# Nanobody substitutions against an alphaproteobacterial helix-turn-helix protein

A leucine on an exposed helix sat at the centre of the binding site on the target, a helix-turn-helix protein from Alphaproteobacteria. With a nearby valine it formed a hydrophobic patch, bordered by charged side chains and a short loop. All structures and binding outcomes described here were predicted by computation, and none came from an experiment.

Target sequence: MNPGQPENPPLLTVEQIRMAKAALGWSNPTLAEKTGLHRNTLNRAENGEAKRSTLELLRRVFEEAGIEFIPENGGGAGIRFRNRADGTRDEH

Starting nanobody (VHH, 116 residues): QLQLVESGGGLVQAGGSLRLSCTASGSAGLMGWFRQGPGKEREFVAVIVWKDGETYYVDSVKGRFTISRDNAKNTLYLQMNSLKSEDTAVYYCAAWVSRRPLNFYWGKGTRVTVSS

The predicted pose of the binder on its target:
Amino acid sequence: MNPGQPENPPLLTVEQIRMAKAALGWSNPTLAEKTGLHRNTLNRAENGEAKRSTLELLRRVFEEAGIEFIPENGGGAGIRFRNRADGTRDEH
Amino acid sequence: QLQLVESGGGLVQAGGSLRLSCTASGSAGLMGWFRQGPGKEREFVAVIVWKDGETYYVDSVKGRFTISRDNAKNTLYLQMNSLKSEDTAVYYCAAWVSRRPLNFYWGKGTRVTVSS
């Protein structure tokens, strides 16, 4: 079955934010530096209290940093790196 | 090192319009605007994705502000219409460069004052 897009596709879950930070090795101060967001805004996001606009920006910044977000499709929502360690992941 | 230079700030009456510009010295994967009003935290305003032109806005500016770019001039714009006193802030151009590692750059900002 080729499921269509979810009715309201998830922007980011708290778990995906935490996973992306860990995968990139970003501390909370680094996350603030890399996103331009105030630490209070980021604290709200990590507590599940983010505005939609905050999640939109976080998603795009993480994607620019090399993270791909895997939607919840029967398994839990996840992440992966866009590139393999040896660079063979690039699509032609 | 990416350089960002904002211009176009000034004093404008409520209900008026203003167009901010930001010239970049090179390419970025994302470019956008932040602002910081008096006594407030810096906040996200708008961002545009270089590759596909998708835009995202904070709710308080939707329908009033339009982010856009001119690829030939390496220039980012923020068209601000129906300005309110709450829009008074220093506006900062921002850019994210997709190198390894990701680099984030700010301009020095341009001041917008909305008077009643």

Numbering runs sequentially along each chain and follows no antibody scheme. In the starting model, the binder's Phe34, Phe44, Val47 and Trp96 gathered around that central leucine, target Leu57. Binder Leu30, Val49 and Tyr56 lay against target Arg60, while the binder's CDR3 loop reached target Lys34 and Glu64. Each round made one substitution in the current lead, the best design up to that point.

## CDR3 and the rim around target Lys34

In round 1, a quick computational pass on P101G suggested that it helped binding. Neither proline nor glycine made steady contact with the target from this CDR3 position, and binder Ser98 lost its hydrogen bond to target Glu64, so the contacts did not explain the gain. Proline restricts the backbone, and removing it may have let the loop settle more comfortably. P101G was carried forward.

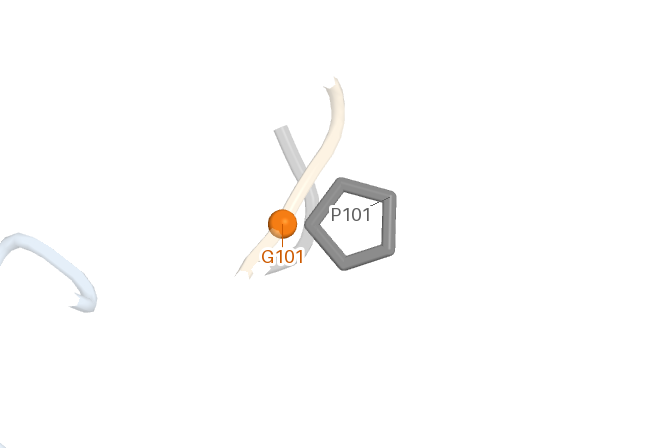
The binder's P101G site has no target residue near enough to draw; close-ups show the old side chain in gray, the new one in orange and any target residues in blue. Here and below, any dashes link polar atoms that lie close in one sampled model; the description keeps to bonds found in a majority of the models.

For the binder in complex with the target, F104Y in round 2 was predicted to reduce affinity sharply. Phe104, near the end of CDR3, had rested against target Lys34 and Gly36, whereas the tyrosine variant could not be placed reliably on the target. Tyrosine adds only a hydroxyl, which may have found neither room nor a hydrogen-bond partner there. The current lead was unchanged.

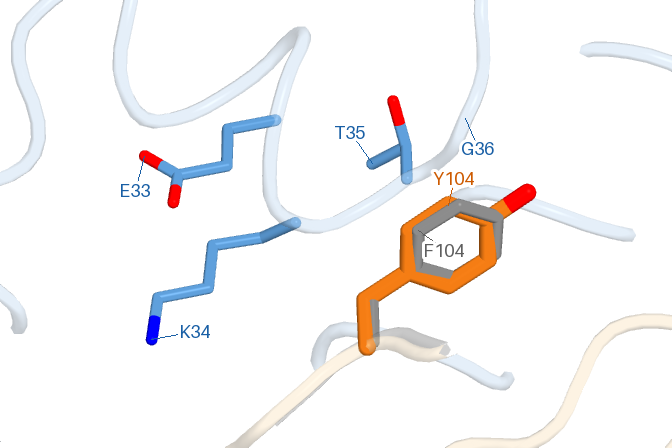
F104Y in the binder, beside target Glu33, Lys34, Thr35 and Gly36.

The computed verdict on L102I in round 3 was that binding worsened. Leu102 in CDR3 had nestled against target Trp26, Glu64 and Ala65, with its backbone hydrogen-bonded to target Lys34. Isoleucine kept all this and added packing against target Lys34 and Val61, while binder Trp96, Ser98 and Asn103 also gained contacts. The contacts therefore did not account for the decline, though branching next to the backbone may have strained the fit. Leucine stayed.

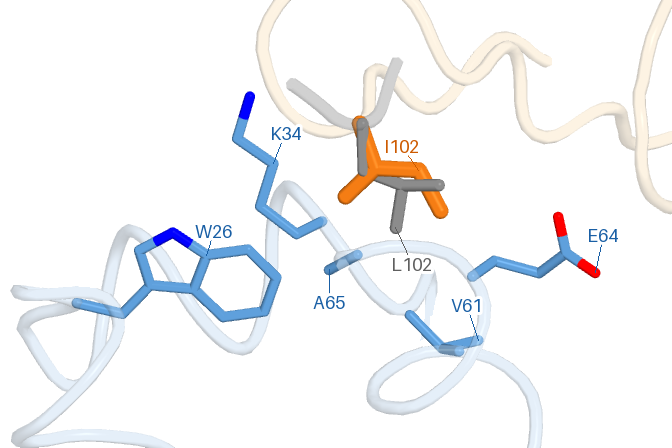
L102I in the binder, among target Trp26, Lys34, Val61, Glu64 and Ala65.

With L102S, in round 4, binding was also expected to be poorer. Serine retained only the contact with target Ala65, giving up Trp26, Glu64 and the hydrogen bond to Lys34. New contacts from binder Trp96 to target Thr35 and from binder Asn103 to target Lys34 did not make up the difference, and the variant was dropped. Together, the two substitutions suggested that both the bulk and the shape of leucine mattered.

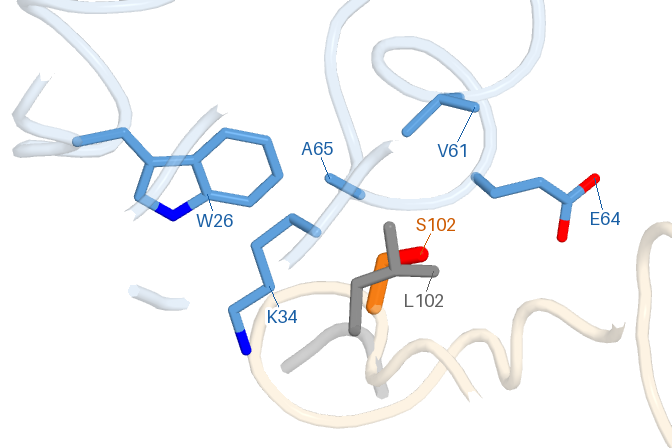
L102S in the binder, with target Trp26, Lys34, Val61, Glu64 and Ala65.

## The CDR2 region facing target Leu57 and Arg60

On a quick pass in round 5, V47K seemed to hurt predicted binding badly. Val47, on the strand leading into CDR2, had pressed against target Leu57, and with lysine no dependable complex emerged. A long, charged side chain was probably costly to bury in this hydrophobic cluster. Valine was retained.

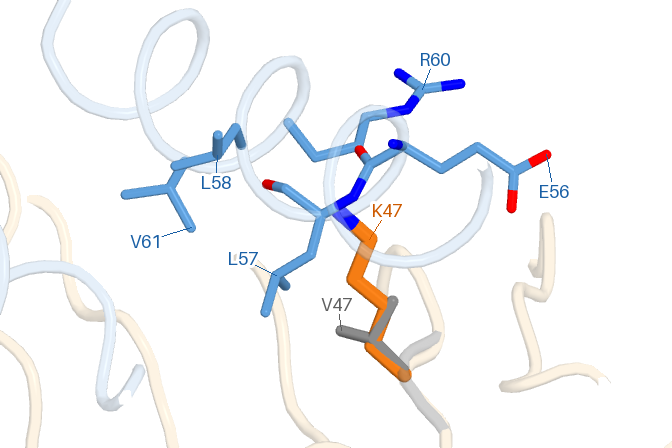
The V47K variant laid onto the earlier design's pose, with target Glu56, Leu57, Leu58, Arg60 and Val61.

In the modelled complex, V49Y in round 6 was an affinity-reducing change. Both valine and tyrosine lay against target Arg60 from this CDR2 position, so the contacts gave no clear cause. The ring found no additional partner and may simply have been harder to accommodate. It was not kept.

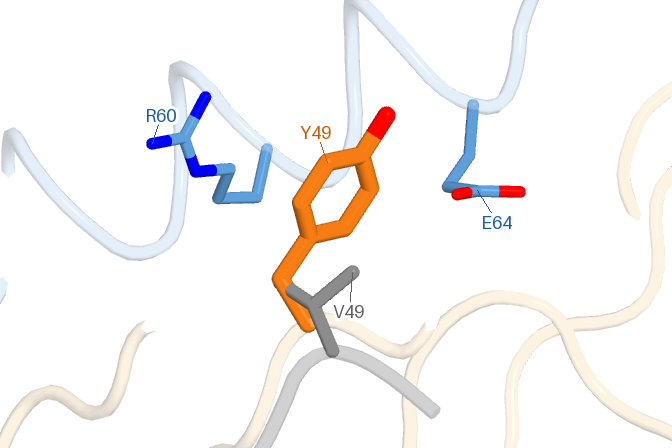
V49Y in the binder, near target Arg60 and Glu64.

The verdict on E54R in round 7 was improved predicted binding. Glu54 in CDR2 had formed a salt bridge with target Arg60. Arginine put a second positive charge close to that residue, and binder Val49 lost its packing against it too. Both changes would normally be unfavorable, so the contacts left the gain unexplained. E54R joined P101G in the current lead.

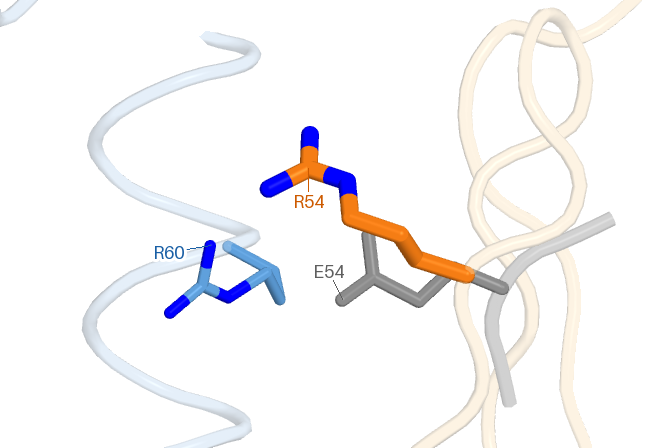
E54R in the binder, next to target Arg60.

## Along the target helix from Glu56 to Glu64

A quick look at S98A in round 8 suggested a neutral effect on modelled binding. In the current lead, Ser98 of CDR3 was hydrogen-bonded to the backbone of target Glu64. Alanine lacked the hydroxyl and only grazed target Glu64 and Arg89. The bond appeared to be worth little, as is common where water can take its place. With no gain, serine stayed.

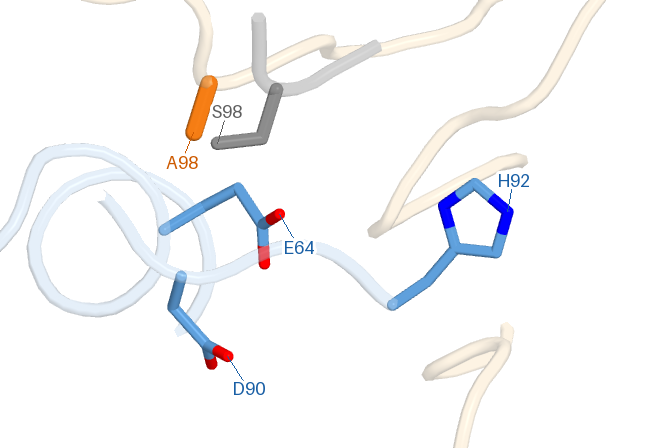
S98A in the binder, with target Glu64, Asp90 and His92.

In round 9, the S98V variant was likewise computed to be affinity-neutral. Valine replaced the hydrogen bond with a faint touch on target Glu64, and binder Glu41 switched its own hydrogen bond from target Asn40 to His38. Position 98 thus seemed to tolerate small side chains, polar or not. The substitution was not adopted.

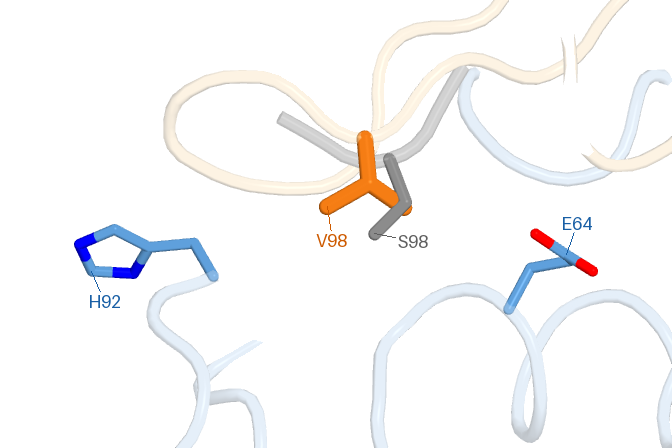
S98V in the binder, with target Glu64 and His92.

For L30I in round 10, the computed verdict was weaker binding. Leu30 in CDR1 had spanned target Arg60, Val61 and Glu64. Isoleucine still met the two charged residues but lost Val61, the hydrophobic floor between them. Leucine branches farther from the backbone, which probably gave it the better reach, and it remained in place.

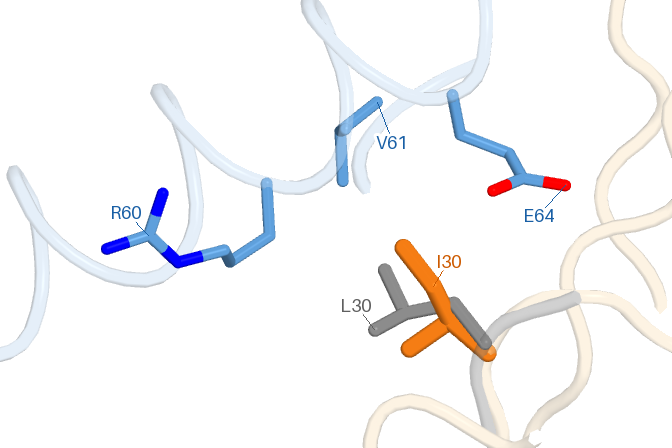
L30I in the binder, against target Arg60, Val61 and Glu64.

With Y56R in round 11, binding was expected to be far poorer. Tyr56, at the far edge of CDR2, had lain across target Glu56 and Arg60 and, in the current lead, made a hydrogen bond to the latter. The arginine variant gave no trustworthy binding arrangement and was discarded. Loss of the flat aromatic surface was a plausible cause, perhaps compounded by repulsion from target Arg60.

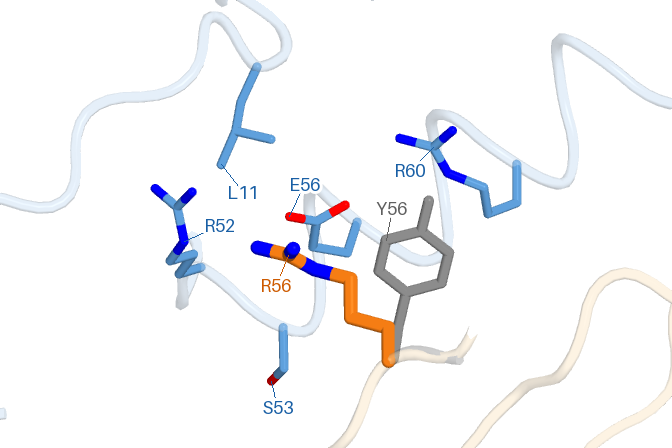
The Y56R variant laid onto the earlier design's pose, with target Leu11, Arg52, Ser53, Glu56 and Arg60.

A quick pass on L30F in round 12 indicated heavy damage to predicted binding. Phenylalanine touched target Arg60, Val61 and Glu64, just as leucine had. Elsewhere, binder Ser98 and Leu102 gained packing against target Glu64 and Val61, respectively, but binder Val47 came away from target Leu57. The larger ring may have wedged the binder off the central patch. Leucine was again kept.

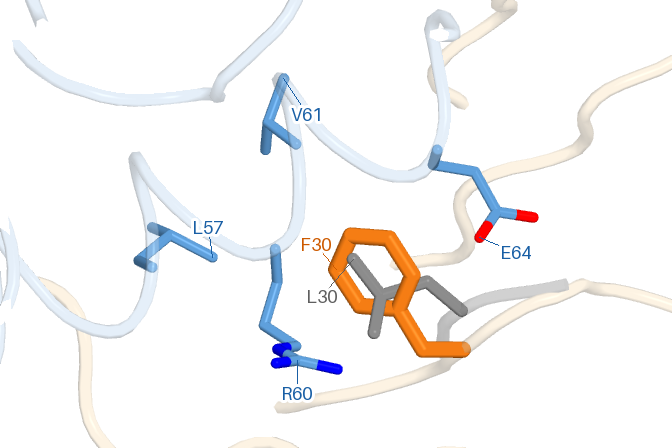
L30F in the binder, with target Leu57, Arg60, Val61 and Glu64.

## The CDR3 tip and the CDR2 edge

For the bound nanobody, G101V in round 13 was predicted to be an affinity-neutral change. Like glycine, valine made no lasting contact with the target. Its acceptance suggested that the gain in round 1 owed more to removing proline than to glycine's unusual flexibility. Glycine remained in the current lead.

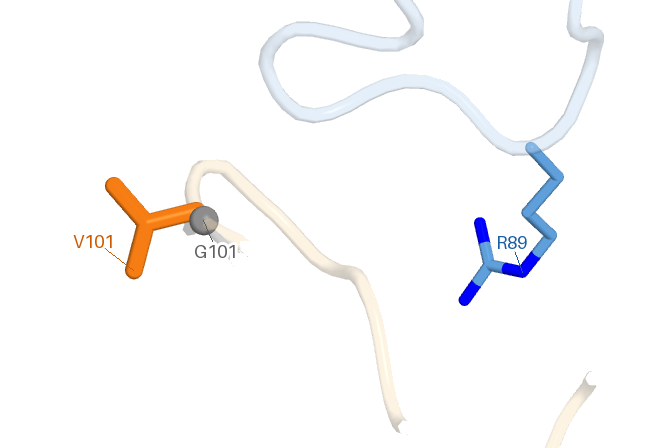
G101V in the binder, with target Arg89.

The verdict on Y56G in round 14 was that modelled binding worsened greatly. Glycine merely brushed target Glu56 and lost both the packing and the hydrogen bond with target Arg60. Binder Glu41 also lost its bond to target Asn40, and binder Ser98 moved its bond from the backbone to the side chain of target Glu64. Since no charge was introduced this time, the missing tyrosine was the simplest explanation for both results at this position. Tyr56 stayed.

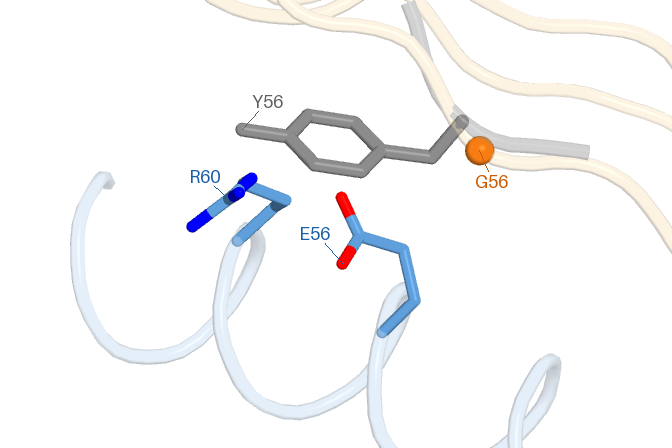
Y56G in the binder, opposite target Glu56 and Arg60.

## CDR3 from base to tip

With F104L in round 15, binding was expected to be better. Where phenylalanine had sat firmly against target Lys34 and Gly36, leucine only skimmed the stretch from Glu33 to Gly36. However, binder Leu102 now reached target Val61 and binder Trp106 settled against target Gly36, although binder Glu41 lost its hydrogen bond to target Asn40. A smaller side chain may have let its neighbors seat more closely, which would also fit the poor result with tyrosine. F104L entered the current lead.

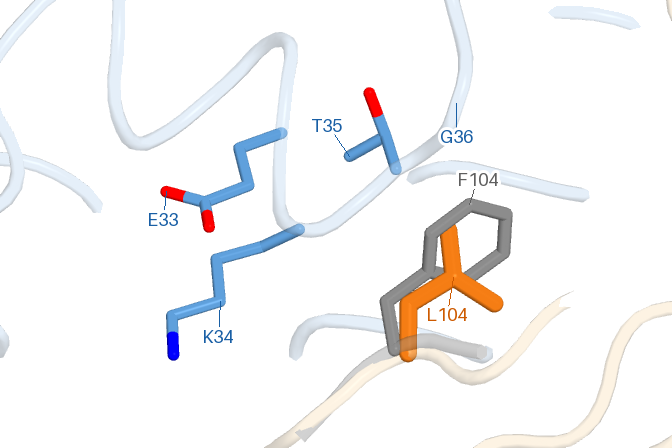
F104L in the binder, beside target Glu33, Lys34, Thr35 and Gly36.

In the computed complex, W96L in round 16 was a strongly affinity-reducing change. Trp96, at the base of CDR3, had covered target Leu57 and Val61 while hydrogen-bonding to the backbone of target Lys34. The leucine variant had no convincing placement and was rejected. Leucine offers neither the broad ring nor its NH donor, so it probably could not bridge the two target helices.

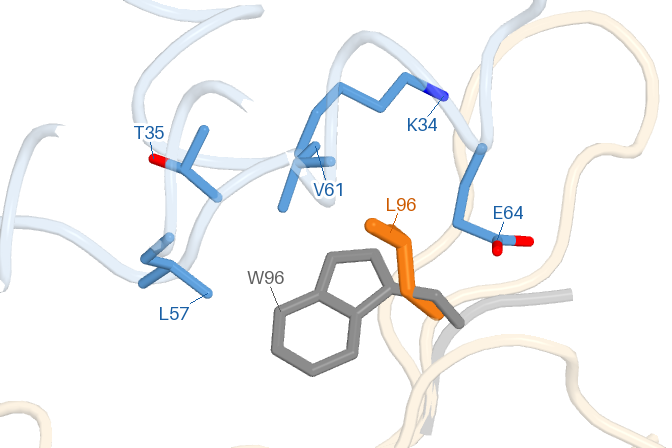
The W96L variant laid onto the earlier design's pose, with target Lys34, Thr35, Leu57, Val61 and Glu64.

The verdict on G101S in round 17 was that predicted binding held steady. Gly101 by now lay just within reach of target Glu91, and serine made similarly slight contact with target Lys34 and Glu91. Binder Leu102 lost its packing against target Val61 at no evident cost. Glycine was kept, though serine and valine had each served about as well.

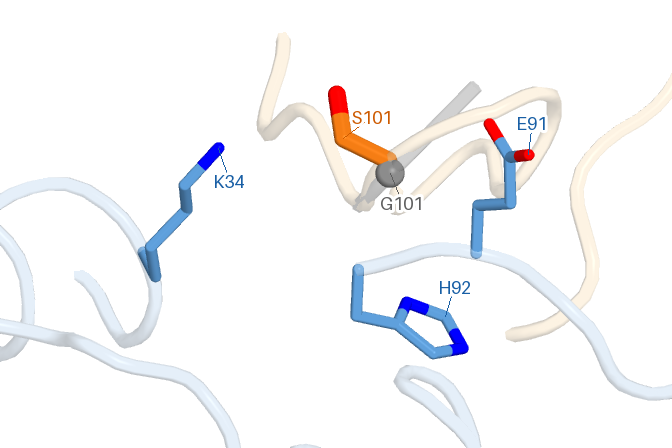
G101S in the binder, with target Lys34, Glu91 and His92.

With R100L in round 18, binding was expected to be comparable. Arg100 at the CDR3 tip had only glanced off target Glu91, and leucine made no consistent contact. The opposite charges had apparently contributed little, and the substitution was not carried forward.

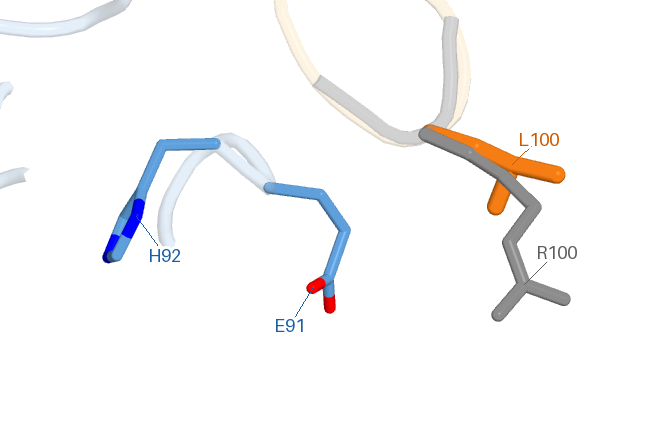
R100L in the binder, with target Glu91 and His92.

## The whole interface

The best design overall was the lead from round 15, carrying E54R, P101G and F104L. It ranked far above the start in predicted binding, and its interface was modelled with confidence.

Final sequence: QLQLVESGGGLVQAGGSLRLSCTASGSAGLMGWFRQGPGKEREFVAVIVWKDGRTYYVDSVKGRFTISRDNAKNTLYLQMNSLKSEDTAVYYCAAWVSRRGLNLYWGKGTRVTVSS

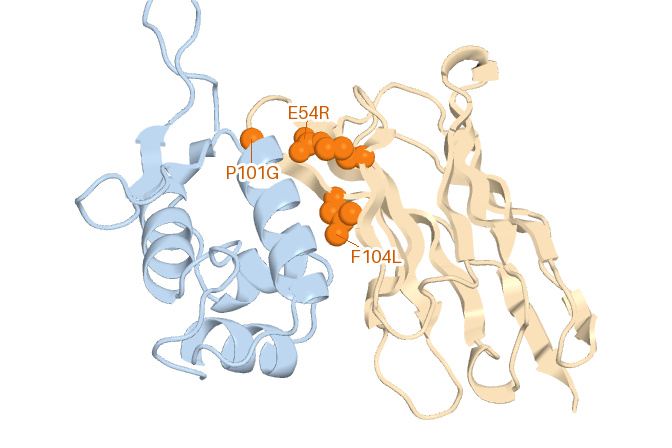
The whole final complex, with the target in pale blue, the binder in pale orange and the side chains that differ from the start as orange spheres.

The predictions favored a closely fitted hydrophobic cover over target Leu57 and Val61. On the binder, that meant tryptophan at 96 for packing and a hydrogen bond, a compact valine at 47, and leucine at 30 and 102, with tyrosine at 56 lying across target Glu56 and Arg60. Binder Phe34 and Phe44 also lined the patch, and Glu41 and Trp106 met the adjoining target loop, but none of these was varied.

Around that core, the models preferred leucine to an aromatic ring at binder position 104, valine to tyrosine at 49 and, for no reason visible in the contacts, arginine to glutamate at 54. Positions 98 and 100 tolerated the substitutions tried, and 101 did about equally well with glycine, serine or valine. The predictions argued against proline at 101, lysine at 47, a bulky ring at 30, isoleucine at 30 or 102, a small polar residue at 102, and giving up Tyr56 or Trp96.